The surface covered by the nanobody was a largely helical patch of the large ribosomal subunit protein uL22 from Actinomycetota, where aromatic and aliphatic side chains lay beside two glutamates and a loop lysine. All structures and binding outcomes described here were computed, and none was tested by experiment. Residues are numbered sequentially along each chain, not by an antibody scheme.

The target sequence was: MAEQDTDERIRVKAVAKYVRISPYKARQIADLIRGKDLEEARYITAFSPTSAARVVGKVLESAVANAENNNGLRADDLVVVNCYVDEGPTLKRWRPRALGRATRIRKRTSHITVIVGEREEAKEKGRRGRGRRSVRKRKG

The starting binder, which served as the initial working design, was: QVQLQESGGGLVQAGGSLRLSCAASGSTFGLPLYGWYRQAPGKQREFVAISIGGNPAVAGSVKGRFTISRDNAKNTVYLQMNSLEPEDTAVYYCNVRTYRDEYWGQGTQVTVSA

Structure prediction before any mutation:
Amino acid sequence: MAEQDTDERIRVKAVAKYVRISPYKARQIADLIRGKDLEEARYITAFSPTSAARVVGKVLESAVANAENNNGLRADDLVVVNCYVDEGPTLKRWRPRALGRATRIRKRTSHITVIVGEREEAKEKGRRGRGRRSVRKRKG
Amino acid sequence: QVQLQESGGGLVQAGGSLRLSCAASGSTFGLPLYGWYRQAPGKQREFVAISIGGNPAVAGSVKGRFTISRDNAKNTVYLQMNSLEPEDTAVYYCNVRTYRDEYWGQGTQVTVSA
């Protein structure tokens, strides 16, 4: 059996519960970033023009911060391993109105989970940009 | 539905430039994300560039050399590739995504000779 990756890669999770974004809207963003390199996922959440993207982006950055700070991983090596949204409770609120009246409003909530982990291959050090201090010539 | 037609690939010498084009036809639900990806032999497909609502971004490995842009009148997305290096050799794919759908072009070969 080919059971690799069972605990082989470090996975780091962040969860935001009771977020006041409908599960449907949050899932749209989750579907866009699932499986993507962190670099791409960050652009998607930062530049998609919805409040759901902003919220999912905050959860993503929490997962990245945990990966960097608590697990020593480099952001360049991260991918969004999974991202999903569970439905939370529907919150009931009352909006004040004139003459002592109030109207009922209903707000769906979501539990948003983002999981990041290392990209399969980040062998990484291939000359990534640091040796450009040209010593050119030396010499003769 | 969206149909994508890529063009502009080919053989170029190191240090040269190419511009890839991806003409998109059809309509999408919601704001489309336009992207370019590439896959070299024996490697995983990797992100190169994306444009969301007119906000471009490129992967760090090609920053300063590649630029994504869009011509809304022609519904075409471009990838301008400058200062090409042999490591940029790959099949380049145009990608358009929404929250419901994802569309890929057929890919266009870019080969950079030393």
């Amino acid at each position: 059996m080919a059971e690799q990756d069972t605990d082989e890669r470090i996975r780091v999770k962040a969860v935001a519960k009771y977020v006041r974004i409908s599960p449907y809207k949050a899932r749209q963003i989750a579907d866009l970033i699932r499986g993507k390199d962190l670099e791409e996922a960050r652009y998607i959440t930062a530049f998609s023009p919805t409040s759901a993207a902003r919220v999912v982006g905050k959860v993503l950055e929490s997962a990245v911060a945990n990966a960097e700070n608590n697990n020593g991983l480099r952001a360049d090596d991260l991918v969004v391993v999974n991202c999903y949204v569970d439905e939370g409770p529907t919150l009931k609120r009352w909006r004040p109105r004139a003459l002592g009246r109030a109207t009922r409003i209903r707000k769906r909530t979501s539990h948003i989970t983002v999981i990041v982990g290392e990209r399969e291959e980040a062998k990484e050090k291939g000359r990534r940009g640091r040796g450009r201090r040209s010593v050119r010539k030396r010499k003769g | 539905q969206v149909q994508l037609q890529e063009s502009g690939g080919g053989l170029v010498q190191a240090g040269g430039s190419l511009r890839l084009s991806c003409a998109a036809s059809g309509s999408t639900f919601g704001l489309p994300l336009y992207g370019w990806y590439r896959q070299a032999p024996g490697k995983q497909r990797e992100f190169v560039a994306i444009s969301i609502g007119g906000n471009p971004a490129v992967a760090g490995s090609v920053k300063g050399r590649f630029t994504i842009s869009r011509d809304n009148a022609k519904n075409t997305v471009y990838l301008q590739m400058n200062s090409l290096e042999p490591e940029d050799t790959a099949v380049y794919y145009c990608n358009v995504r929404t929250y419901r759908d994802e569309y890929w072009g057929q890919g266009t070969q870019v080969t950079v000779s030393a």

The first step concerned A57->S and A59->S in CDR2, which together were predicted to hurt binding severely. Binder A57 had rested against target Y43, while A59 had only grazed target E39. With a hydroxyl added at each site, the binder could not be placed reliably, and both mutations were discarded.

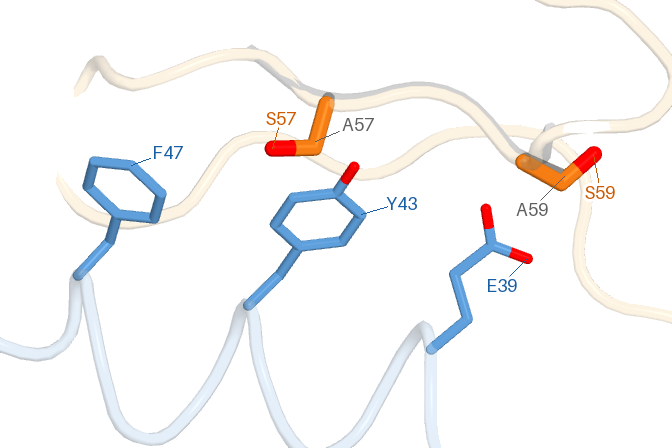
A57->S and A59->S overlaid on the earlier pose near target E39, Y43 and F47, with old side chains in gray, new ones in orange and target residues in blue. Dashes in these pictures mark polar contacts in a single prediction; the text follows the consensus of the predictions, so the two can differ.

I52->L and A59->L were examined next, and the prediction was greatly reduced binding. In CDR2, I52 had made hydrophobic contact with target I44 and F47. The variant altered its branching and added bulk beside target E39, and either change might explain why no dependable pose emerged.

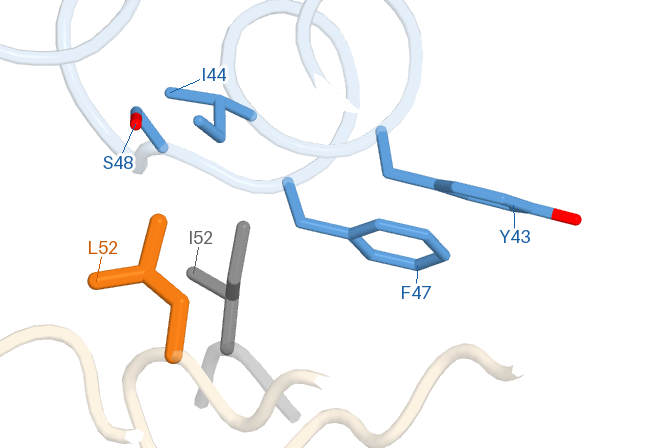
I52->L with target Y43, I44, F47 and S48.

Predicted binding under A57->N was strongly impaired. A larger, polar amide replaced the methyl group that had met target Y43, and the complex became uncertain. This suggested that the space beside the ring tolerated bulk or polarity poorly.

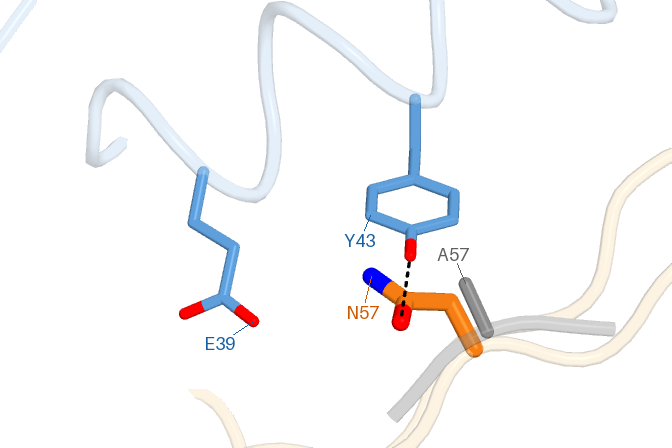
A57->N with target E39 and Y43.

Taken alone, I52->L was predicted to hurt binding badly, with no well-defined pose. Leucine matches isoleucine in size and is similarly hydrophobic, so the fit against target I44 and F47 probably depended on the β-branched shape of isoleucine.

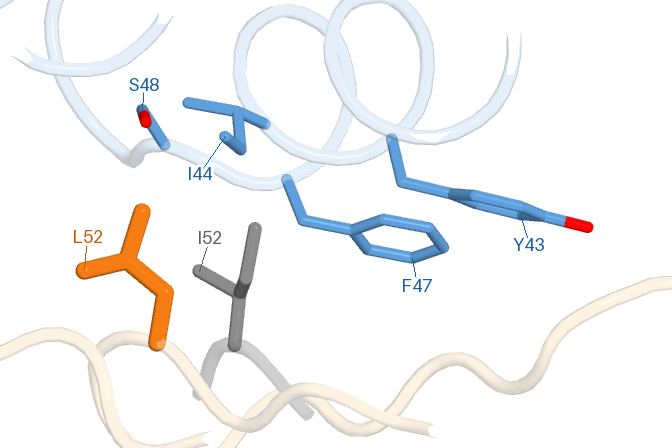
I52->L beside target Y43, I44, F47 and S48.

For I50->F with R97->W, the prediction was a steep reduction in binding. I50 in CDR2 had lain against target Y43, and R97 in CDR3 had formed a salt bridge with target E40, close to the like charge of target K36. The variant had no credible placement. Crowding by the new rings and removal of the charge pair were both plausible causes.

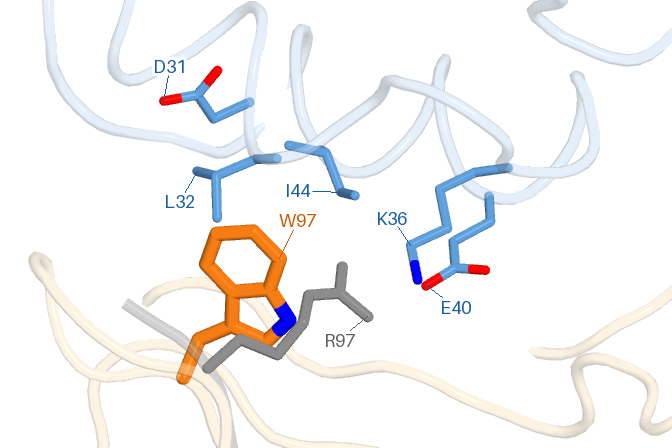
R97->W overlaid on the earlier pose, with target D31, L32, K36, E40 and I44.

Modelled binding under L31->Y was essentially preserved. The CDR1 leucine had touched target P49, whereas the tyrosine found no lasting partner, implying that this contact contributed little. The working design kept L31.

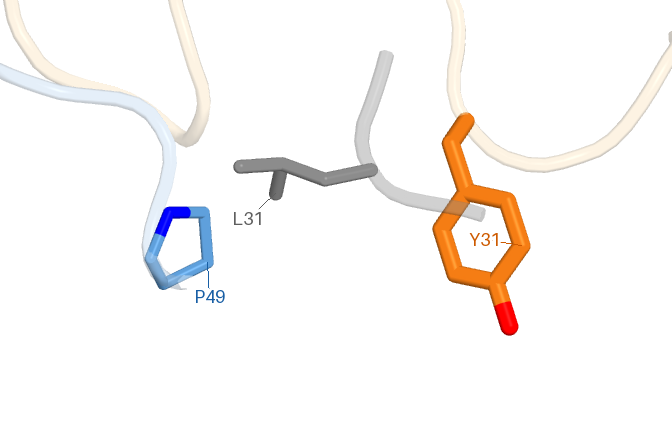
L31->Y with target P49.

The next step, A57->M, was predicted to hurt binding greatly. Methionine is nonpolar, yet the pose that had set alanine against target Y43 was no longer secure. Read alongside the asparagine result, this pointed to size as the likely constraint.

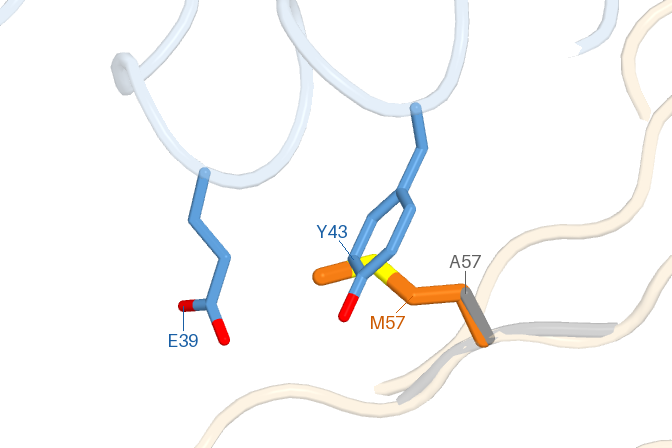
A57->M overlaid on the earlier pose, with target E39 and Y43.

When A59->N was examined, computed binding fell sharply. The alanine had only brushed target E39, so its contacts did not explain why the variant lacked a reliable pose. An effect on the local fold of the binder was one possibility.

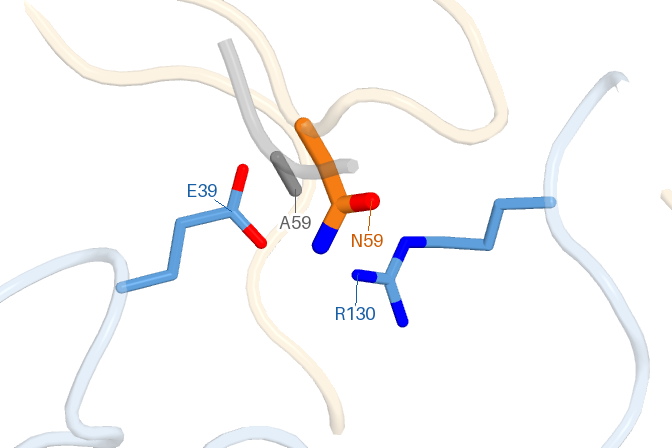
A59->N with target E39 and R130.

Under I50->N and Y99->K, binding was predicted to be severely impaired. I50 had contacted target Y43, and Y99 in CDR3 had leaned on target Q28. Exchanging both packing surfaces for polar or charged groups left the complex unresolved, although the share of each mutation was unknown.

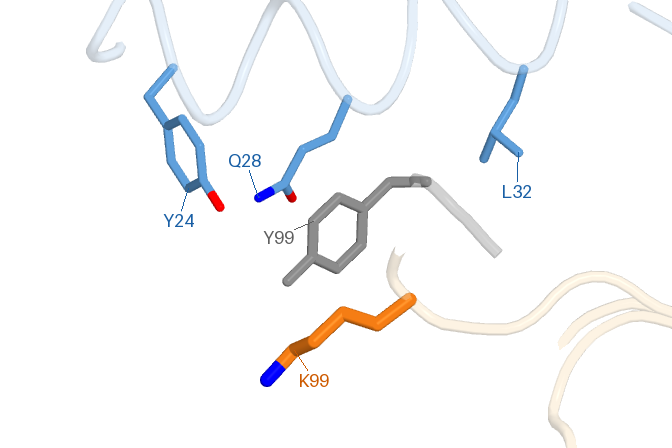
Y99->K overlaid on the earlier pose, with target Y24, Q28 and L32.

The pair V58->A and R97->K was predicted to hurt binding. V58 in CDR2 had lightly touched target E39 and Y43, and R97 had paired with target E40. The pose became doubtful even though the positive charge remained, so the bulk of valine, the reach of arginine or both may have mattered.

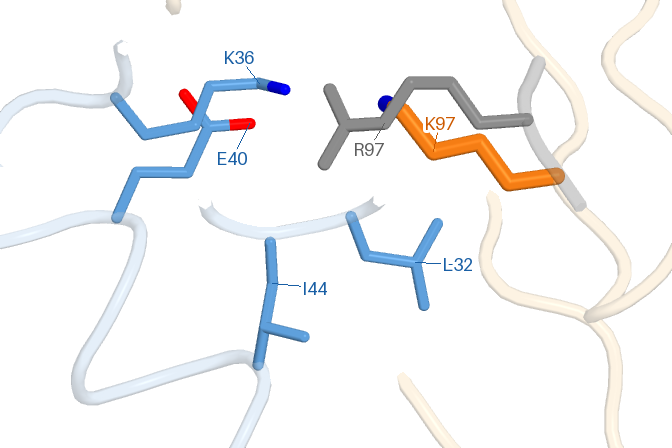
R97->K with target L32, K36, E40 and I44.

N55->G and A57->S were assessed together, with a prediction of much weaker binding. These CDR2 positions had met target F47 and Y43, respectively, and the variant gave no trustworthy arrangement. Glycine removed the side chain covering one ring, while serine may have crowded the other.

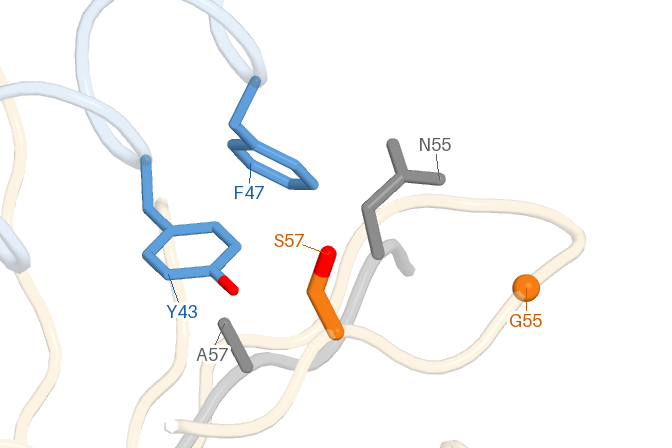
N55->G and A57->S with target Y43 and F47.

Expected binding under A57->S with V58->D was heavily impaired. Both original residues had bordered target Y43, and their replacements could not be positioned with confidence. Aspartate may have been repelled by nearby target E39, but its effect was not separated from that of serine. The starting sequence remained the working design.

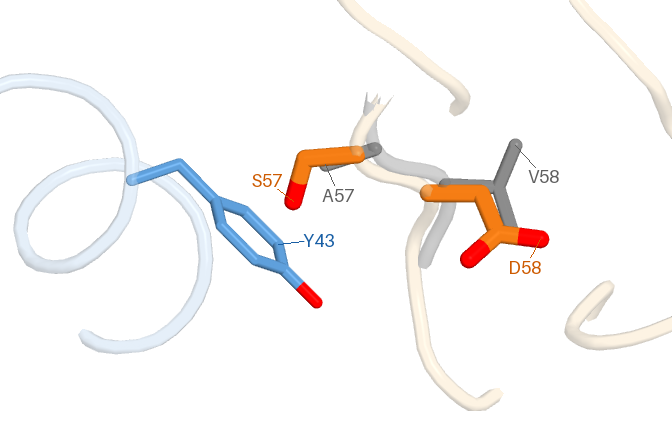
A57->S and V58->D overlaid on the earlier pose, with target Y43.

The following step, N55->R, was predicted to help binding greatly. Like asparagine, arginine lay against target F47, where its long chain and flat, charged guanidinium group may have offered broader packing or a cation–π interaction. Elsewhere, binder framework residue Q44 gained a contact with target E121, and binder I50 shifted from target Y43 to E40. This variant became the working design.

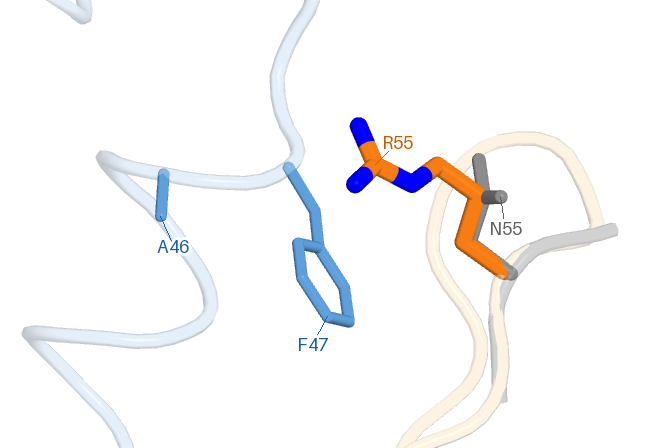
N55->R with target A46 and F47, the old binder overlaid on the new pose.

On that background, V58->S with R97->K drew a prediction of sharply reduced binding. Serine retained the glancing contacts of valine with target E39 and Y43. Lysine kept the salt bridge to target E40, but lost the hydrogen bond that arginine made to the backbone of target L32 and pressed against the like-charged target K36. The salt bridge from binder E102 to K36 also disappeared. These changes suggested that arginine supplied more than charge, although lysine was never tested alone. Neither mutation was kept.

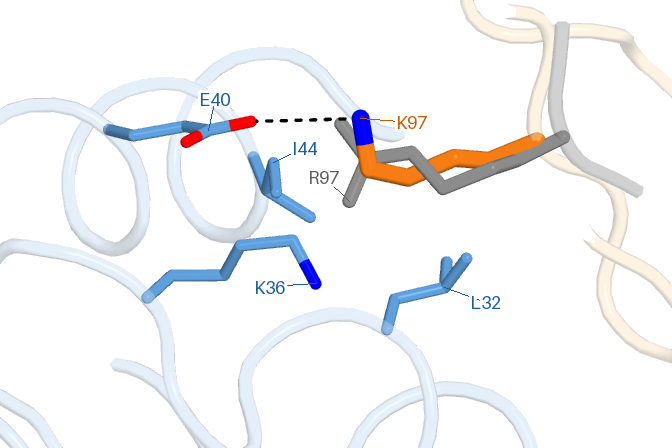
R97->K beside target L32, K36, E40 and I44.

Predicted binding under P32->V and A57->G was improved. In CDR1, proline had made no persistent contact, whereas valine reached the hydrophobic side chain of target L32. A57 had by then been resting on target Y43 and F47, which glycine only skimmed, and binder I50 regained its contact with Y43. The benefit could have come from the new packing, from extra room beside the rings, or from both. Both mutations were carried forward.

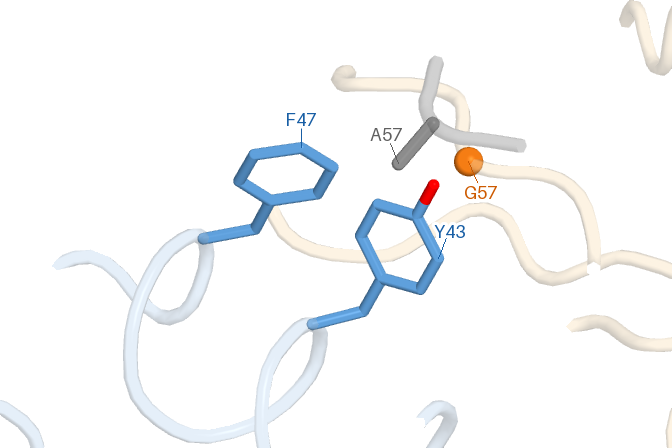
A57->G with target Y43 and F47.

The best design overall thus combined P32->V, N55->R and A57->G. It was predicted to bind far better than the starting design, through a confidently modelled interface.

Its sequence was: QVQLQESGGGLVQAGGSLRLSCAASGSTFGLVLYGWYRQAPGKQREFVAISIGGRPGVAGSVKGRFTISRDNAKNTVYLQMNSLEPEDTAVYYCNVRTYRDEYWGQGTQVTVSA

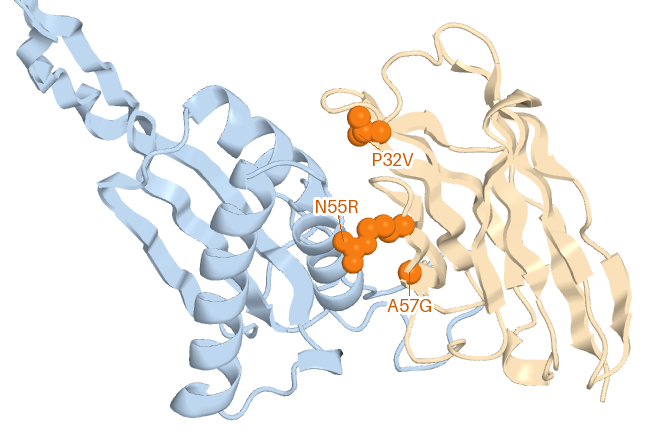
The final complex, with the target in pale blue, the binder in pale orange and the side chains that differ from the start as orange spheres.

Taken together, the predictions favored a binder that fitted closely around target Y43, I44 and F47, with aliphatic side chains at binder positions 33 and 50, isoleucine specifically at 52, and glycine or alanine at 57. Arginine at 55, facing target F47, gave the only gain traced to a single mutation. Binder V32 and Y99 extended the packing to target L32, with Y99 also covering target Q28, while the framework F47 of the binder lay across target E39, E40 and Y43.

The favored polar contacts joined binder Y37 and R97 to target E40, and binder E102 to target K36, with backbone hydrogen bonds linking binder V58 and G60 to target Y43 and E39. The predictions argued most directly against leucine at binder position 52, larger side chains at 57 and asparagine at 59. On the weaker evidence of paired mutations, they also favored leaving I50, V58, R97 and Y99 unchanged.